Student: The starting design is an 88-residue minibinder: GPEYWSKSPSRIIKKVAEEYPDKMEDLIDRAAKKTGSKKAYKLLKKAFDEGPEALAKLVQKAAANGPPADKKFGALLLRMIVVFHAKQ

Its target is citrate lyase acyl carrier protein: MEIKKPALAGTLESSDCIVSVEPSMDNTIEINLTSTVKKQFGNEIIKVAKETLKNLGVNSVVMEINDKGALNCVIEARIEAAVCRASEINEFDWGNYKCQD

The predicted pose of the binder on its target:
Amino acid sequence: MEIKKPALAGTLESSDCIVSVEPSMDNTIEINLTSTVKKQFGNEIIKVAKETLKNLGVNSVVMEINDKGALNCVIEARIEAAVCRASEINEFDWGNYKCQD
Amino acid sequence: GPEYWSKSPSRIIKKVAEEYPDKMEDLIDRAAKKTGSKKAYKLLKKAFDEGPEALAKLVQKAAANGPPADKKFGALLLRMIVVFHAKQ
């Protein structure tokens, strides 16, 4: 999927996150993380974000994640929602989508 | 938009169940097919029939604290619901 415009998804409520995405000018993946659990889980959150982008076929993005202790599936959901909006697609094809462990 | 900022996962699940009940049932069926958890499927269908509050609680409980197969089901269903809502 191609990031065509800025978009965001999520909330700053406890156990949630806000994810914002915008086009990368360098054809790179840049992920900037702010998290209340960064010391303990920051590397895992980045791994989840990278795997989600890989599964979506996103190779070029600037992503900001502001996490308030979200479950991994909530982080995945907010990334997917933001990417869906930024790519101007109407619905995912869940038939080929992979679950993360 | 500001609408996505204001809605927690619980509120999104309830809204989709209330406003798009046929789609919610389709998403439950698709998630069951993909993950294969018969026990979680039966519980989620029952919670769907009970109402949006029961469904939202069970999806989040399964995703957070379920056995591995139920956790995969709950997690996938939660993601499908949130993505569907993002395009409404």

How does the binder sit?

Tutor: The structures and binding effects here are all computed estimates, untested by experiment. Binder helix 5, from A75 to K87, lies along the target helix spanning C73 to R85 and reaches the following loop, including W94. Near the binder's N-terminus, Y4, W5, K7 and P9 also touch the target.

Student: Binder loop residue W5 rests against target L8 and I18, while K87 in helix 5 touches target C84 and N90 and hydrogen-bonds to the I89 backbone. Characterise the effect of W5Y/K87L.

Tutor: Predicted binding improves, and this mutant becomes the parent. Y5 makes no lasting contact, L87 meets target I89 and E91, and binder K34 gains a hydrogen bond to the target W94 backbone. Leucine may suit the nonpolar I89, but neither substitution can be credited alone.

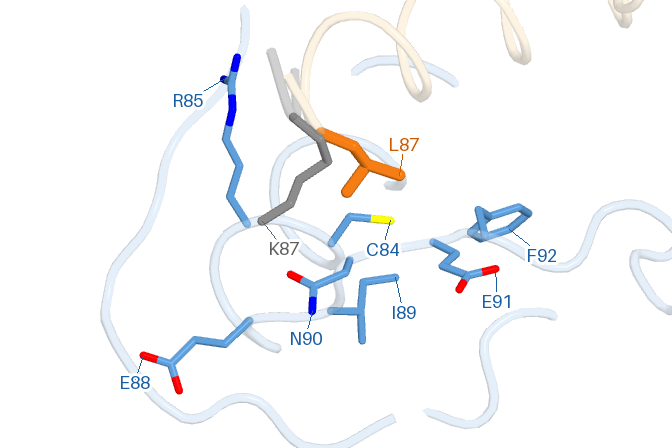
K87L near target C84, I89, N90 and E91, with the old side chain gray, the new one orange and target residues blue. These views use one predicted model apiece and draw its polar contacts as dashes; the description keeps to bonds found in a majority of the models.

Student: Binder I12, in helix 1, grazes target R78. Would you expect I12V to destabilise the complex?

Tutor: Yes, the complex is predicted to be less stable, so the parent stays. Valine has no regular target contact. The missing carbon may matter for reach or for the binder's own packing.

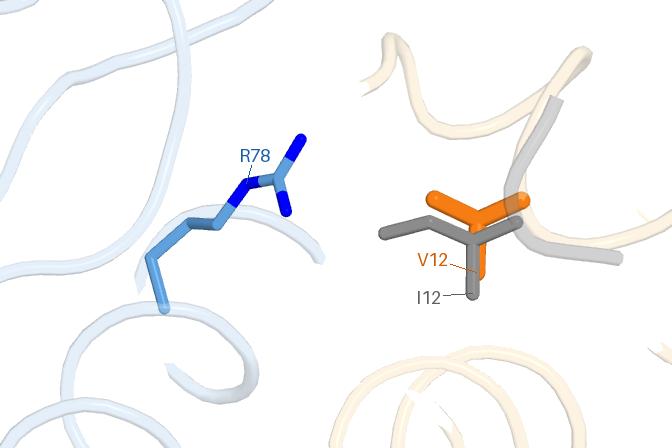
I12V beside target R78.

Student: In helix 5, R79 lies against target E76, A77 and Y97 and forms a salt bridge with E80. How does R79K alter recognition?

Tutor: Modelled recognition worsens, and arginine stays. Lysine keeps those packing partners and adds C73, but bridges to E76 instead of E80. Arginine's longer, broader side chain probably serves this acidic patch in a way that charge alone cannot.

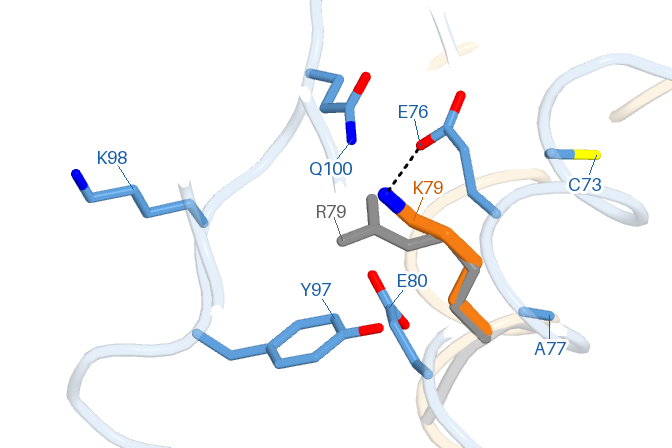
R79K among target C73, E76, A77, E80 and Y97.

Student: Binder loop residue E3 only brushes target L8. Is E3S deleterious to binding?

Tutor: No, it is predicted to be neutral and is not kept. Serine has no stable partner, and there was probably little to lose.

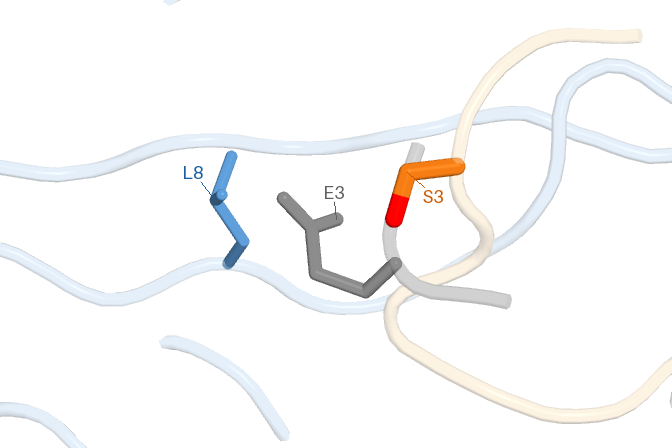
E3S near target L8.

Student: L76, in helix 5, leans on target C99. Is L76V likely to strengthen binding?

Tutor: No, the prediction is neutral, so the parent stands. Valine still reaches C99, suggesting that a smaller nonpolar side chain suffices.

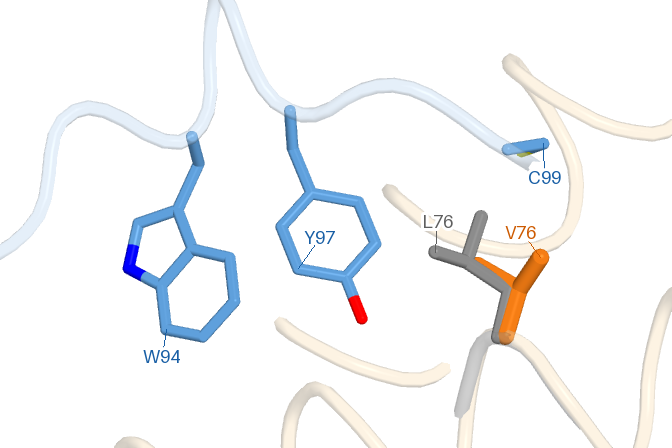
L76V with target W94, Y97 and C99.

Student: Binder L78, also in helix 5, sits against target V74. My colleague thinks the L78K mutant binds more poorly than the parent. Is that true?

Tutor: Yes, predicted binding is far poorer, and leucine stays. Lysine still touches V74, so the likely cost is a charge placed on a hydrophobic patch. New contacts from binder R79 and F84 do not compensate.

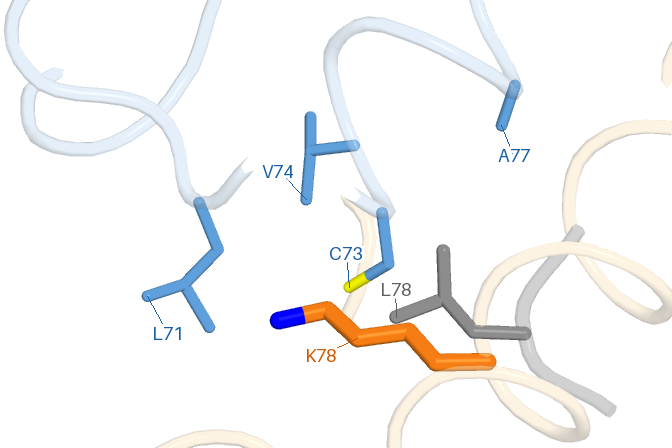
L78K among target L71, C73, V74 and A77.

Student: Further along that helix, A86 contacts target A81 and R85. What is the effect of A86L?

Tutor: Computed binding suffers greatly, and the mutant is dropped. Leucine touches only A81. Despite some gains elsewhere, binder L78 loses target V74, and binder K34 loses its bond to target W94. The extra bulk probably does not fit between the helices and shifts the binder.

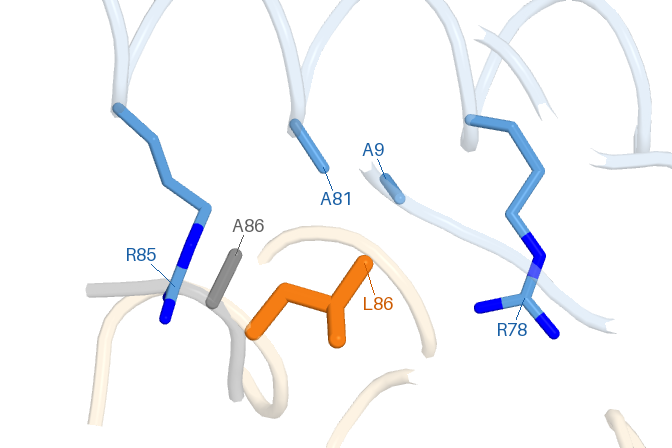
A86L with target A9, R78, A81 and R85.

Student: K34, in binder helix 2, hydrogen-bonds to the target backbone at W94 and Y97. Would K34Y destabilise the complex?

Tutor: No, predicted stability stays about the same, and the parent is retained. Tyrosine rests on W94 without those bonds, and binder L76 leaves target C99. Aromatic packing may offset the losses.

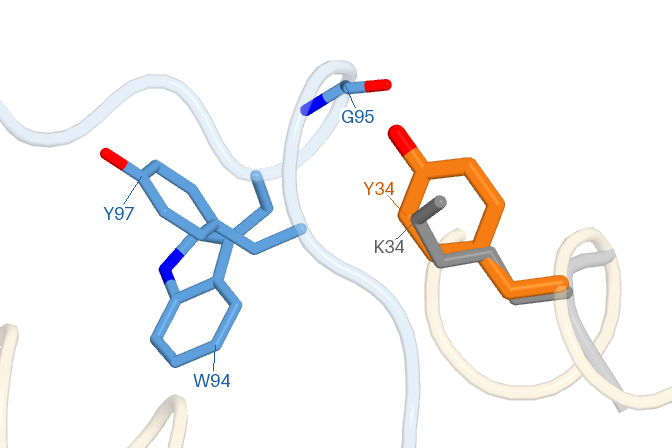
K34Y beside target W94, G95 and Y97.

Student: Returning to binder L76, which touches target C99, how does L76I alter recognition?

Tutor: Recognition is essentially unchanged in the model, so leucine remains. Isoleucine contacts target Y97 as well as C99, and binder R79 and F84 gain contacts, without evident benefit. Together with valine, this suggests a position tolerant of aliphatic shape.

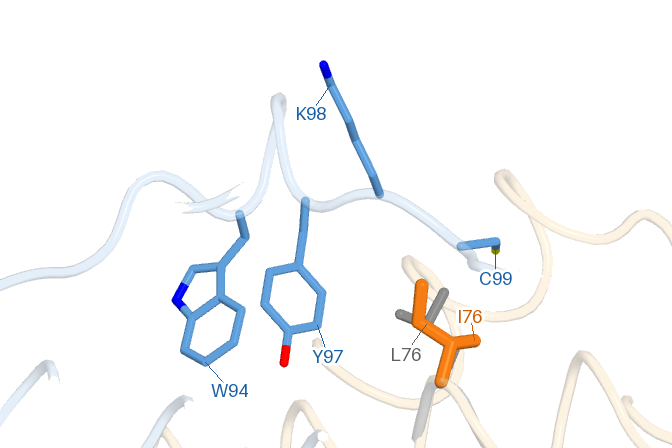
L76I with target W94, Y97, K98 and C99.

Student: Is E3D, at the binder loop position that skims target L8, deleterious?

Tutor: No, it is computed to be neutral and is not carried forward. Aspartate finds no lasting partner, while binder Y4 picks up target R85. As with serine, the side chain seems to matter little.

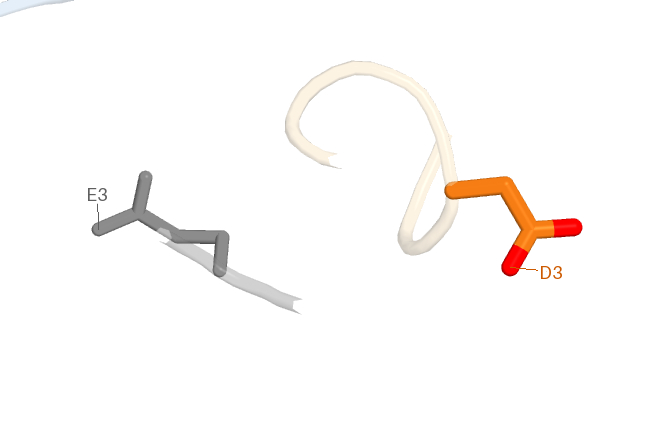
E3D, with the old binder laid onto the new pose and no target residue close enough to draw.

Student: Binder L87, at the end of helix 5, touches target I89 and E91. Is L87I likely to strengthen binding?

Tutor: Yes, stronger binding is predicted, and this becomes the parent. Isoleucine keeps both partners and adds target C84 and N90. Binder R79 also bonds to the target K98 backbone, and binder F84 meets target W94. Those two gains accompanied the neutral L76I too, so the likelier explanation is that isoleucine's branching fits better where the target helix meets its loop.

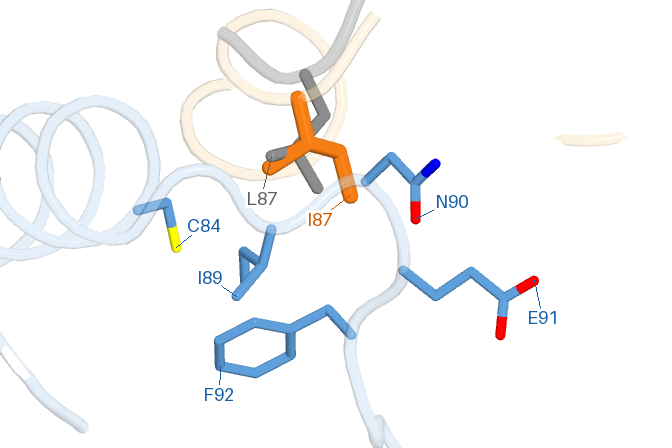
L87I among target C84, I89, N90, E91 and F92.

Student: In this parent, E3 has no persistent target contact. My colleague expects E3S to bind more poorly here. What is your opinion?

Tutor: Predicted binding is comparable, and E3 stays. Serine does not engage the target either, which fits the earlier results at this position.

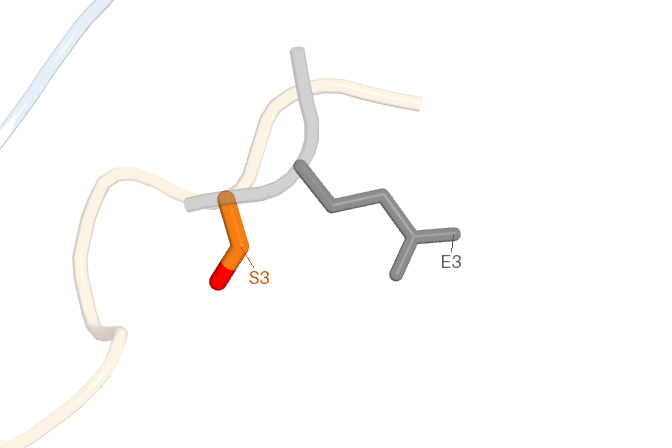
E3S, with no target residue near enough to show.

Student: K15, in binder helix 1, also lacks a regular target partner. Characterise the effect of K15E.

Tutor: Modelled binding is about the same, so the parent stands. Glutamate makes no lasting contact, which probably explains why the charge reversal is tolerated.

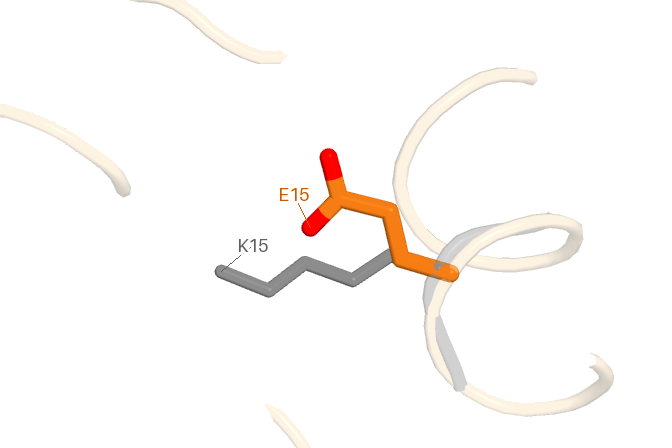
K15E, with no target residue within drawing range.

Student: In helix 5, V82 rests on target A77, and A86 on target A81 and R85. Would you expect V82T/A86G to destabilise the complex?

Tutor: Yes, a large destabilisation is predicted, and neither substitution is kept. Threonine touches target A77 and R78, while glycine makes a backbone hydrogen bond to R85. Some contacts appear elsewhere, and binder K72 loses target C99. Threonine brings a hydroxyl to a nonpolar contact, and glycine removes a methyl group and tends to loosen helices. Either or both could be responsible.

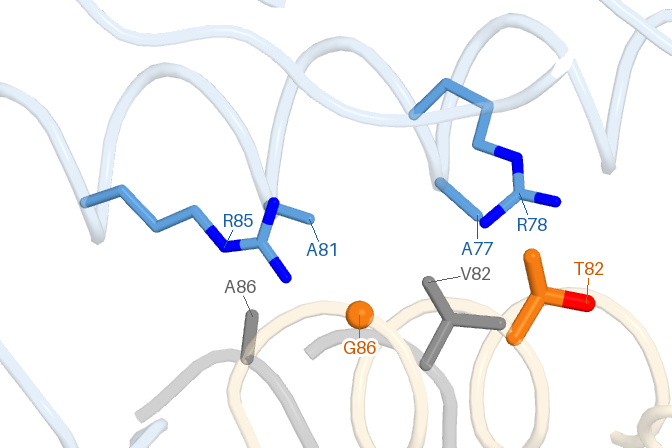
V82T/A86G opposite target A77, R78, A81 and R85.

Student: P9, in binder helix 1, now lies against target V74. How does P9I alter recognition?

Tutor: Predicted recognition improves, giving a new parent. Isoleucine still contacts V74, but the nearby binder loop resettles: E3 and S6 engage target S15, and Y4 meets target L71. Binder K7, K72 and A86 each lose a contact. Isoleucine may cover V74 better, or removing proline may free the backbone.

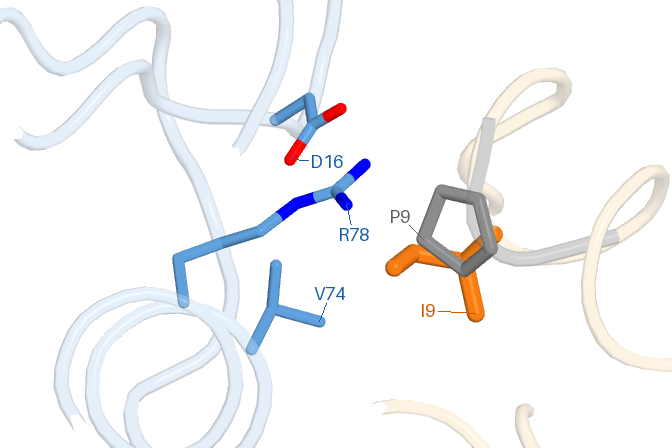
P9I with target D16, V74 and R78.

Student: In binder helix 2, K23 scarcely reaches target W94, and K34 bonds to the target backbone at W94, G95 and Y97. Is K23M/K34E deleterious?

Tutor: No, the pair is predicted to be neutral and is not adopted. Methionine lies against W94, while glutamate touches target K98 and gives up the backbone bonds. Helix 5 gains target F92 through I87 but loses some other packing. The changes may cancel, or these contacts may contribute little.

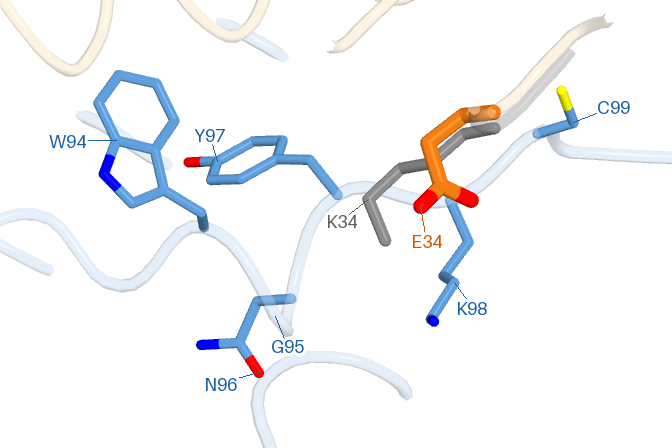
K34E beside the target loop from W94 to C99.

Student: Binder loop residue Y4 touches target L71. S8, in helix 1, rests on target T11 and hydrogen-bonds to it and D16. Is Y4R/S8A likely to strengthen binding?

Tutor: No, the expected effect is neutral, and the parent stays. Arginine keeps the L71 contact and alanine keeps T11, but the serine's hydrogen bonds vanish, as does the one between binder E3 and target S15. Such bonds may be worth little more than bonds to water.

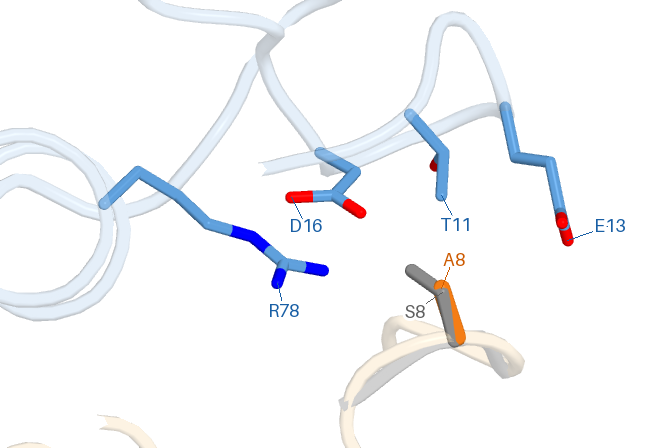
S8A near target T11, E13, D16 and R78.

Student: Which design is best overall?

Tutor: The one carrying W5Y/P9I/K87I, with position 87 reached by way of leucine. It is predicted to bind far better than the start, in a confidently modelled pose: GPEYYSKSISRIIKKVAEEYPDKMEDLIDRAAKKTGSKKAYKLLKKAFDEGPEALAKLVQKAAANGPPADKKFGALLLRMIVVFHAIQ

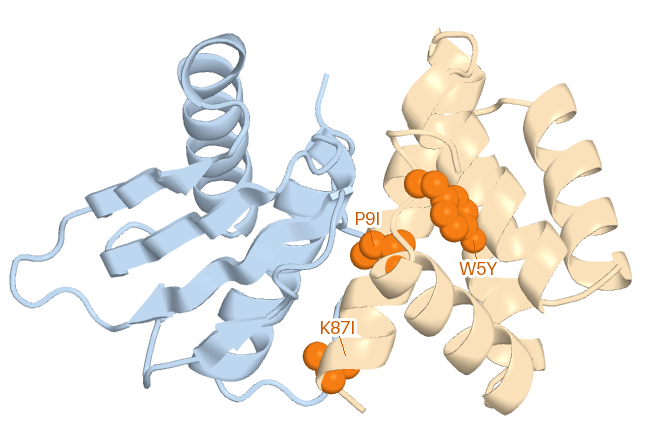
The whole final complex, with the target pale blue, the binder pale orange and the side chains that differ from the start as orange spheres.

Student: What does this target want from a binder?

Tutor: The predictions favor a mostly nonpolar face on helix 5: leucine at 78 against target V74, alanine at 86 against target A81, and isoleucine at 87 by target C84 and E91. Valine at 82 is the cautious choice, though its effect is never isolated. They also favor arginine at 79, facing target E76 and E80, and isoleucine over proline at 9. Binder M80, V83 and F84 cover target W94, but no mutant probes them.

Binder position 76 accepts leucine, valine or isoleucine, and positions 3, 15 and 34 tolerate the substitutions tried. The models argue against lysine at 78 or 79, bulk at 86, shortening I12, and combining threonine at 82 with glycine at 86.